# Nanobody mutations at the surface of an Aeromonas Hpt domain

The target was an Hpt (histidine phosphotransfer) domain-containing protein from Aeromonas, possibly represented here by a single domain.

Target sequence: GISWLTLFGDEEVARSMAREYLEANRQDGEDMMLALARQDTQALVETAHRIKGAARMVGQQALATEAAQLEAAARLKQLDRLDELGQTVQALMDAIRGEMELWLDE

Starting nanobody sequence: QVQLQESGGGLVQAGGSLRLSCAASGNIGSMNVMGWYRQAPGKEREFVAGIALSGRTDYADSVKGRFTISRDNAKNTVYLQMNSLKPEDTAVYYCAVKDFAGSDGPELYYYWGQGTQVTVSS

Structure prediction before any mutation:
């Protein structure tokens, strides 16, 4: 699974951080979807920035890379790219959430 | 496939109210946004309101304080309560579902209703 014990050094700390990440992941995913629906590029910049930071904290480099691309596209107001980039970010967020939920149910 | 069925449009005097409904049928993913868009003659379609599965909402600035979006997750139905209507609210209103299919790959599904006419007379 995810190397949470290596990252935090203690299983209870790792589980607490995973639960906090799961809540942030859900909230940020909803914020991203609402911002995409409105094409609110400033909201997307802020949300993608948070997703990128959270992904780095938990060692999820692929998600951090895609969130950075979404953030950049939103800053440049490249509206024709936002839905595809958002879809890719959401798919990665869903996959990570699924893995963490399984890990936490142990 | 998701199908959307809208109701509630019509003719109303300025200052009046209307409530739009949109029922979604079919398989909707666990991460979706339902919402309303509108298009007036000669203008681009614009966002009106959106609501996430959790109940979190967002509104266009032009309708904040006058319109309220809500959803009934058990019925997969979204509502738009429109109060203090103005002639500039006249448009065809479209229900939409934006559905991110996370488990089967990175496809964005964007489903639209047929539209319902709202006409606000002065």
């Amino acid at each position: 699974g995810i190397s949470w014990l290596t990252l935090f050094g203690d299983e209870e700390v790792a589980r607490s951080m995973a639960r906090e990440y799961l809540e942030a992941n859900r909230q940020d995913g909803e914020d991203m979807m609402l911002a995409l629906a409105r094409q609110d590029t400033q909201a997307l910049v802020e949300t993608a920035h948070r997703i990128k930071g959270a992904a780095r904290m938990v060692g999820q480099q692929a998600l951090a890379t895609e969130a950075a691309q979404l953030e950049a596209a939103a800053r440049l107001k490249q509206l024709d790219r936002l839905d595809e980039l958002g879809q890719t970010v959401q798919a990665l967020m869903d996959a990570i959430r699924g893995e963490m939920e399984l890990w936490l149910d142990e | 496939q998701v199908q959307l069925q809208e109701s509630g449009g019509g003719l109303v005097q300025a200052g009046g109210s209307l409530r739009l409904s949109c029922a979604a049928s079919g398989n909707i993913g666990s991460m979706n946004v339902m919402g309303w868009y509108r298009q007036a003659p000669g203008k681009e379609r614009e966002f009106v309101a959106g609501i996430a599965l959790s109940g979190r909402t967002d509104y266009a600035d032009s309708v904040k304080g006058r319109f309220t979006i809500s959803r009934d997750n058990a019925k997969n139905t979204v509502y738009l309560q429109m109060n203090s209507l103005k002639p500039e609210d006249t448009a065809v209103y479209y229900c939409a579902v934006k559905d991110f299919a996370g488990s089967d790959g990175p496809e964005l599904y964007y489903y639209w209703g047929q539209g319902t006419q709202v006409t606000v007379s002065s």

The site lay on two helical stretches of the target, Gln27 to Arg38 and Asp83 to Arg97, which mix charged and polar residues with hydrophobic Met33, Leu34, Leu36 and Ala37. All structures and binding effects below are model predictions, plausible but unmeasured.

Each trial was compared with the parent, the best design up to that point. Mutations are in the binder, and numbering is sequential along each chain, not by an antibody scheme.

## The three CDR loops

L108P, in CDR3, was predicted to be beneficial and was carried forward. Leu108 had rested against target Asp83 and Gln87, with a backbone hydrogen bond to the latter. Pro108 made no persistent contact in this model, although binder Ala52 gained one with target Leu34. Proline restricts the backbone and may have steadied the loop, but the contacts alone did not explain the gain.

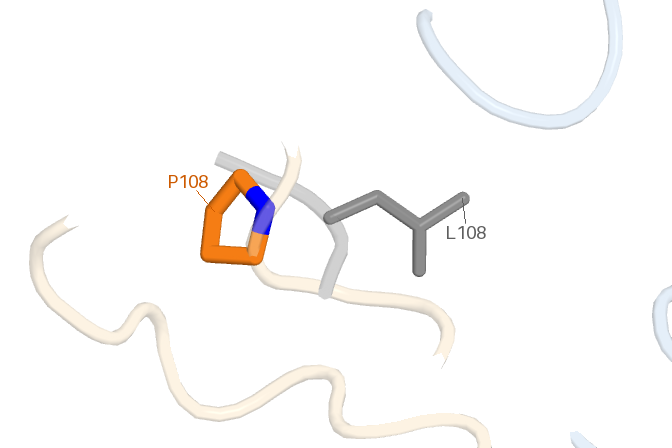
L108P, with the old binder overlaid on the new pose and no target residue near enough to draw; close-ups show old side chains in gray, new ones in orange and target residues in blue. Dashes in these pictures mark polar contacts in a single prediction; some don't hold up in repeat predictions, and the text doesn't count them.

M31F (CDR1) with Y109K (CDR3) was predicted to be neutral, and the parent was retained. Met31 had touched target Met33 and Gln90, and Tyr109 had touched Asp83 and Gln87. Neither replacement engaged the target steadily, while binder Pro106 gained a backbone hydrogen bond to Gln87. The lost packing was apparently dispensable or compensated.

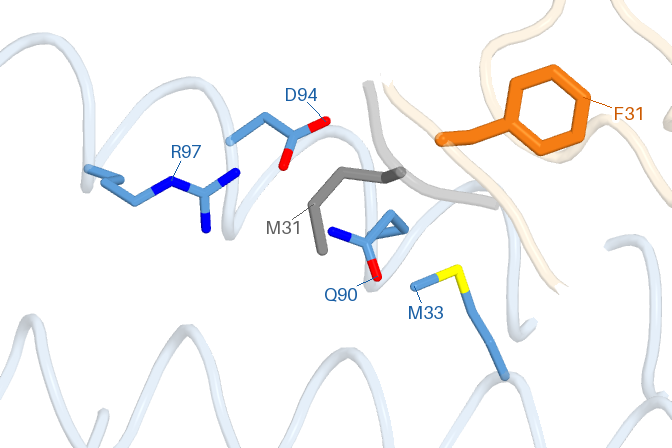
M31F with target Met33, Gln90, Asp94 and Arg97.

With A52V (CDR2) and E107S (CDR3), predicted affinity increased greatly, and this variant became the parent. Valine kept alanine's contacts with target Glu30 and Leu34, perhaps filling the space more snugly. Ser107 hydrogen-bonded to target Gln87, whereas Glu107 had lacked a stable partner and carried negative charge toward an acidic helix. Binder Arg56 also gained a salt bridge to Glu30, and Lys98 a hydrogen bond to the Leu36 backbone. Either mutation, or both, could have been responsible.

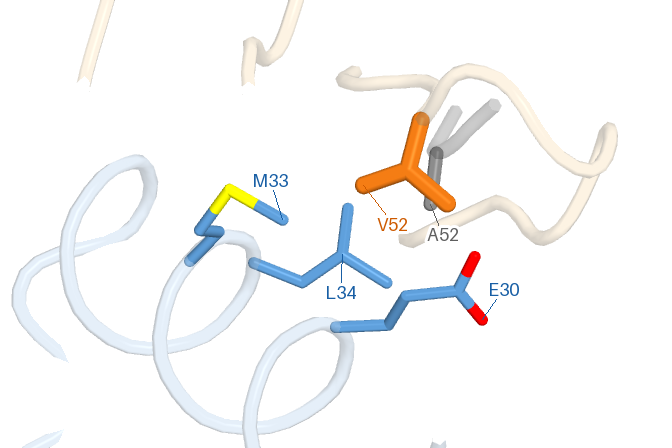
A52V with target Glu30, Met33 and Leu34.

## CDR1 and the target's second helical stretch

S30R left predicted affinity essentially unchanged and was not adopted. Neither serine nor arginine made lasting contact with the target, consistent with a position outside the interface. Binder Tyr110 lost its hydrogen bond to target Asp83 without evident cost.

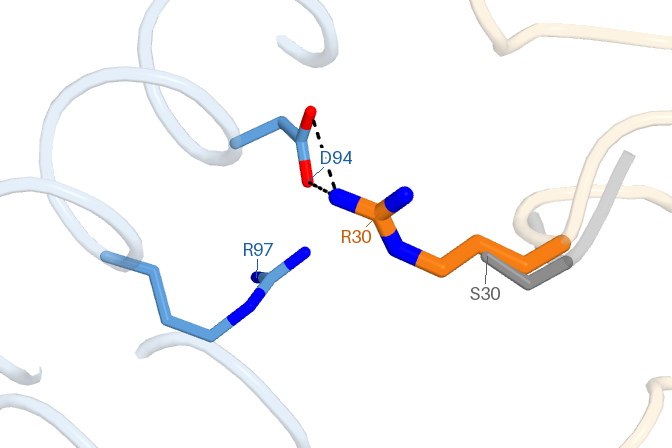
S30R with target Asp94 and Arg97.

M31L was likewise predicted to be neutral, so methionine stayed. Leucine exchanged packing against target Met33 and Gln90 for packing against Gln90 and Asp94. Elsewhere, binder Pro108 reached Gln87 and Lys98 lost its salt bridge to Asp83. Position 31 appeared to accommodate several hydrophobic shapes.

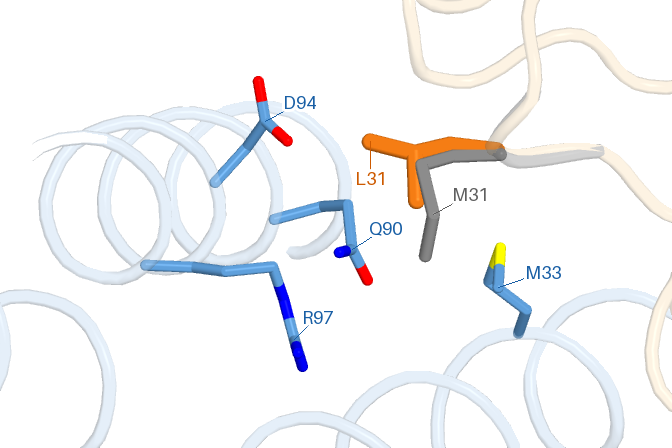
M31L with target Met33, Gln90, Asp94 and Arg97.

K98P, at the base of CDR3, was predicted to be strongly deleterious and was discarded. Lys98 had linked both target stretches, forming a salt bridge with Asp83, hydrogen-bonding to the Leu36 backbone and lying against Ala37. Proline did none of this, and binder Met31, Val33 and Arg56 also lost contacts. Removing the long cationic side chain probably mattered, although proline may also have distorted the strand entering the loop.

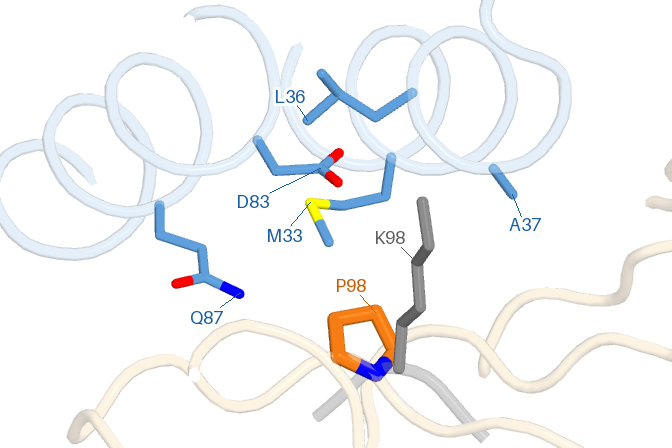
K98P with target Met33, Leu36, Ala37, Asp83 and Gln87.

## Polar contacts across the site

D58S (CDR2) with Y110T (CDR3) had little predicted effect on binding and was not retained. Ser58 still lay against target Leu34 and replaced aspartate's salt bridge to Arg38 with a hydrogen bond. Thr110 gave up tyrosine's packing and hydrogen bond with target Asp83. The bonds from binder Asp61 to Arg38 and from Lys98 to Leu36 also disappeared, suggesting that none of these interactions was essential.

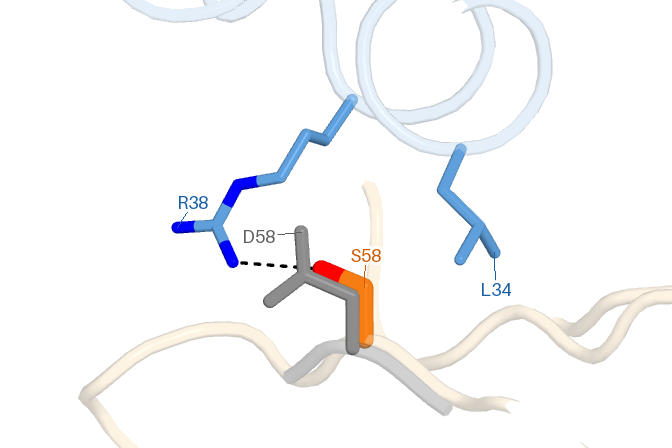
D58S with target Leu34 and Arg38.

Combining M31Q and N32G in CDR1 was predicted to impair binding, and the parent stood. Gln31 hydrogen-bonded to target Gln90 and touched Asp94 but lost methionine's hydrophobic contact with Met33. Residue 32 only grazed Met33 before and after. Because leucine and phenylalanine had also lost that contact without penalty, the cause may instead have been glutamine's polarity or glycine's flexibility.

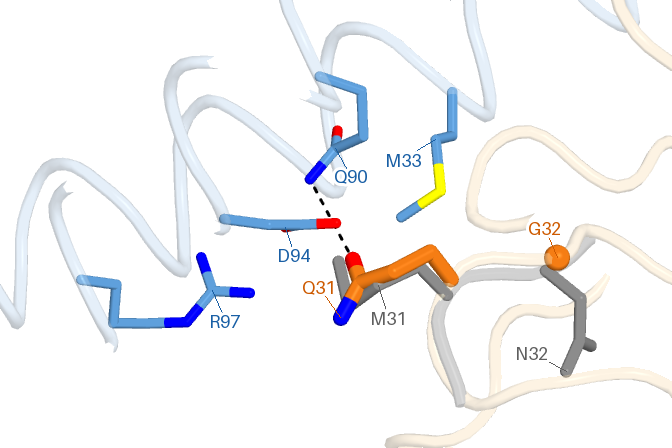
M31Q and N32G with target Met33, Gln90, Asp94 and Arg97.

## CDR2 and CDR3 around target Glu30, Met33 and Gln87

Predicted affinity decreased sharply with R56N (CDR2) and F100N (CDR3), which were rejected. Arg56 had formed salt bridges with target Glu30 and Asp31 and a hydrogen bond to the Gln27 backbone, whereas the short, uncharged asparagine only brushed this region. Phe100 had covered target Met33, Leu36 and Gln87; Asn100 touched Met33 and Gln90. Charge pairing and hydrophobic burial were probably both weakened, in unknown proportions.

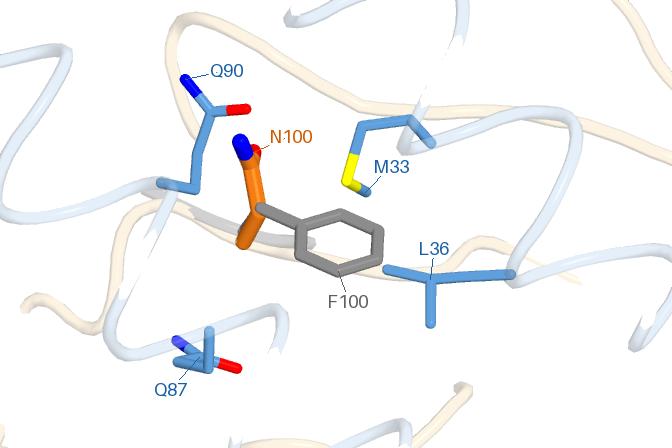
F100N with target Met33, Leu36, Gln87 and Gln90.

V52Y with S107M was predicted to impair binding severely and was dropped. The complex could not be modelled reliably, so no new contacts could be assigned. Tyrosine may have been too bulky for valine's place against target Glu30 and Leu34, and methionine lacks the hydroxyl with which Ser107 could bond to Gln87.

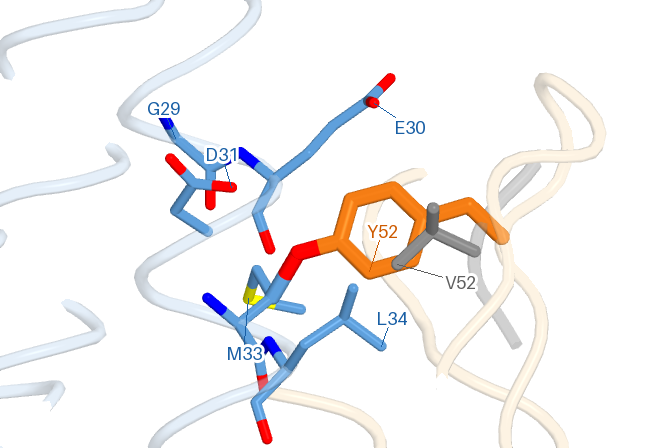
V52Y with target Gly29, Glu30, Asp31, Met33 and Leu34.

The CDR3 pair F100V and S107N was predicted to be deleterious and was set aside. Asn107 preserved the hydrogen bond to target Gln87, but Val100 lay against Gln90 and Ala91 instead of Met33, Leu36 and Gln87. Binder Arg56 and Lys98 also lost their hydrogen bonds to the target backbone. Valine was plausibly too small to replace the aromatic ring, although its effect was not isolated.

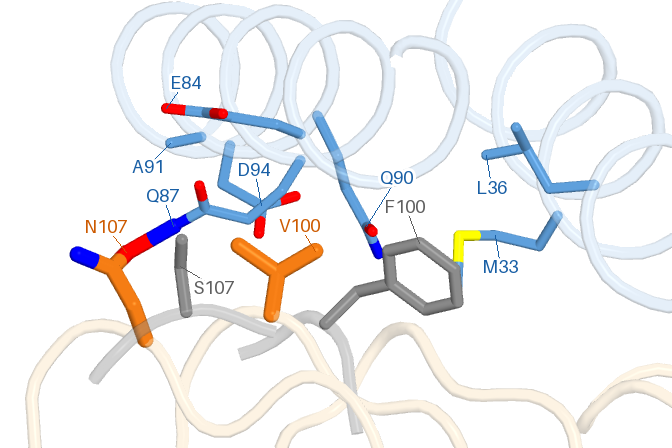
F100V and S107N with target Met33, Leu36, Gln87, Gln90 and Ala91.

R56F alone caused a large decrease in predicted affinity, so arginine was kept. No dependable binding pose emerged. Phenylalanine cannot pair with target Glu30 and Asp31 or donate a side-chain hydrogen bond to Gln27. This result, consistent with the R56N variant, suggested that the acidic patch called for positive charge and not simply bulk.

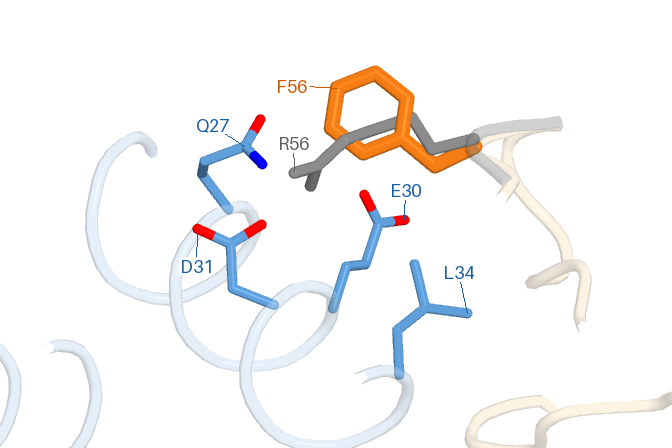
R56F with target Gln27, Glu30, Asp31 and Leu34.

## The surroundings of target Leu34, Arg38 and Asp83

D58A with S107E was predicted to be strongly deleterious and was not kept. Ala58 still touched target Leu34 but, unlike aspartate or serine, offered Arg38 no polar partner. Glu107 made a backbone hydrogen bond to target Gln87 while bringing its charge near Glu84. Binder Lys98 also lost its bonds to Leu36 and Asp83. Both mutations plausibly worsened the electrostatic match.

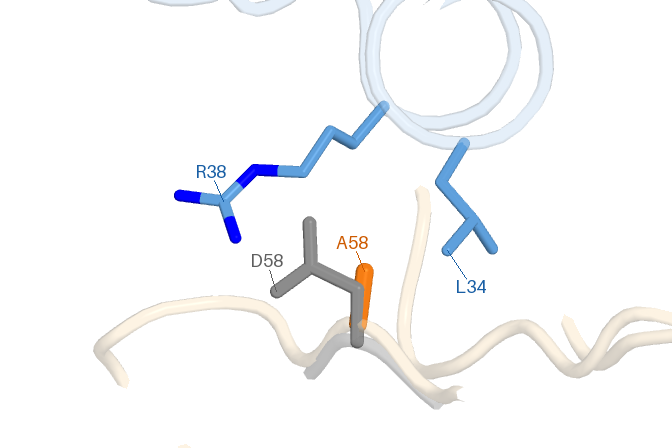
D58A with target Leu34 and Arg38.

S30R together with Y110E was predicted to improve binding, and both entered the parent. Arg30 again had no steady partner and had been neutral alone, which pointed to Y110E or to the combination. Yet Glu110 replaced tyrosine's packing and hydrogen bond to target Asp83 with a close approach of like charges, and binder Lys98 lost its bond to Leu36. The contacts did not account for the improvement.

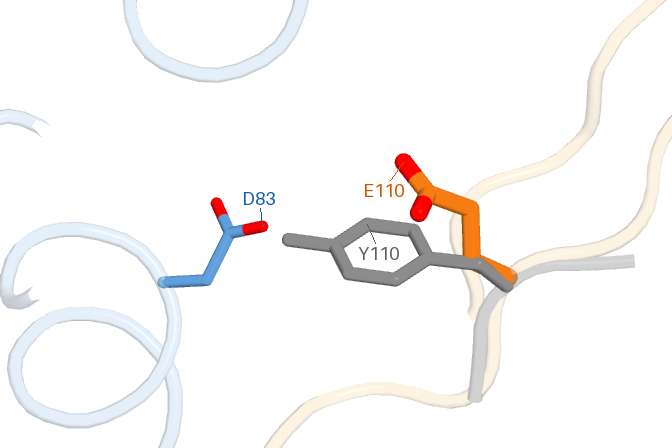
Y110E with target Asp83.

Predicted affinity decreased with N32I (CDR1) and P108S (CDR3), leaving the parent in place. Ile32, like asparagine, scarcely reached target Met33. Pro108 had by now settled against target Asp83 and Gln87, whereas serine made no steady contact, and binder Phe100 gained contact with Asp83 while losing Gly86. A looser CDR3 would fit the earlier benefit of proline, but Ile32 could also have contributed.

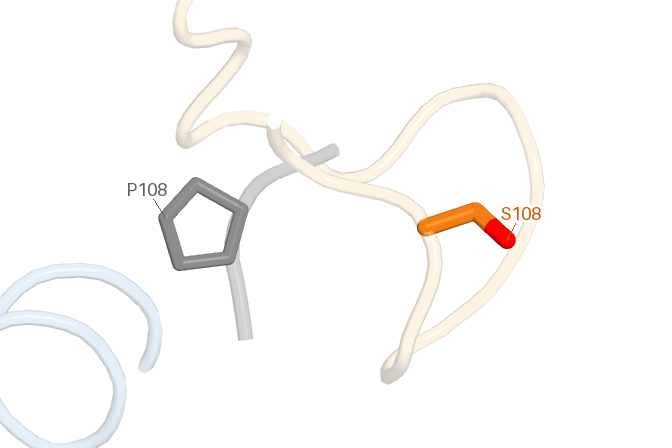
P108S, with the old binder overlaid on the new pose and no target residue near enough to draw.

V52Q with P108L was predicted to impair binding greatly and was rejected. No reliable pose was obtained. Glutamine put a longer, polar side chain where valine had nestled against target Glu30, Met33 and Leu34, while leucine reversed the earlier favorable proline mutation. Both may have contributed.

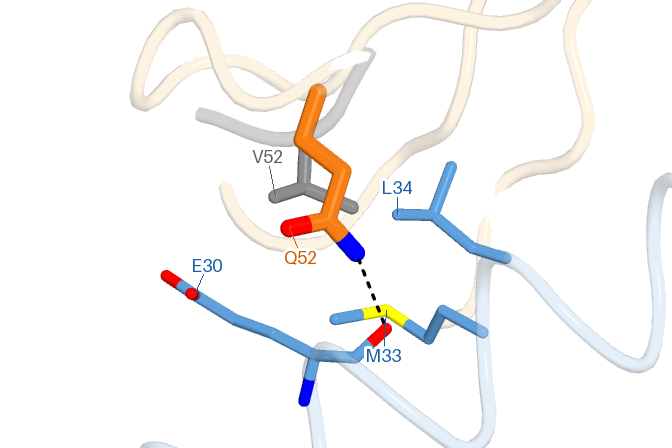
V52Q with target Glu30, Met33 and Leu34.

## The complete interface

The best design carried S30R, A52V, E107S, L108P and Y110E. Its interface was modelled with confidence, and its predicted binding was far better than that of the starting nanobody.

Final sequence: QVQLQESGGGLVQAGGSLRLSCAASGNIGRMNVMGWYRQAPGKEREFVAGIVLSGRTDYADSVKGRFTISRDNAKNTVYLQMNSLKPEDTAVYYCAVKDFAGSDGPSPYEYWGQGTQVTVSS

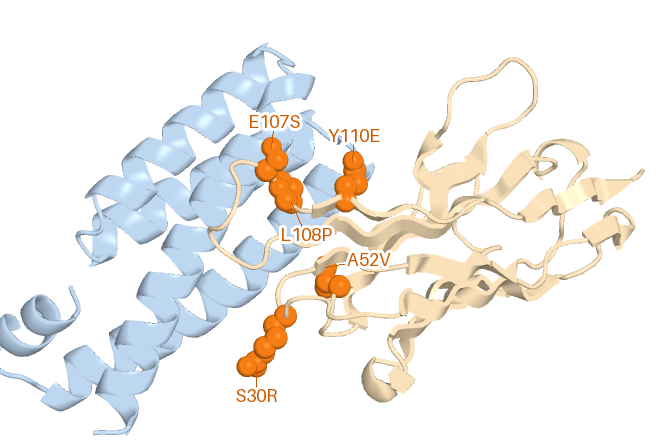
The final complex, with the target in pale blue, the binder in pale orange and side chains that differ from the start as orange spheres.

The predictions favored long, positively charged binder side chains facing the target's acids: Arg56 at Glu30 and Asp31, and Lys98 at Asp83. They also favored a compact hydrophobic residue at 52 against Met33 and Leu34, a large aromatic at 100 over Met33 and Leu36, and proline at 108. Target Arg38 appeared to want an acidic or hydrogen-bonding partner at 58, and a small, uncharged polar residue suited 107. Binder Val33 and framework Tyr37 and Phe47 completed the modelled contact around target Ala37, but were not varied.

Positions 30 and 109 seemed permissive, 31 accepted other hydrophobic residues, and the apparent preference for glutamate at 110 remained unexplained. The predictions argued most directly against proline at 98 and phenylalanine at 56. On evidence from paired mutations, they also disfavored bulky or long polar residues at 52, smaller ones at 100, alanine at 58 and negative charge at 107.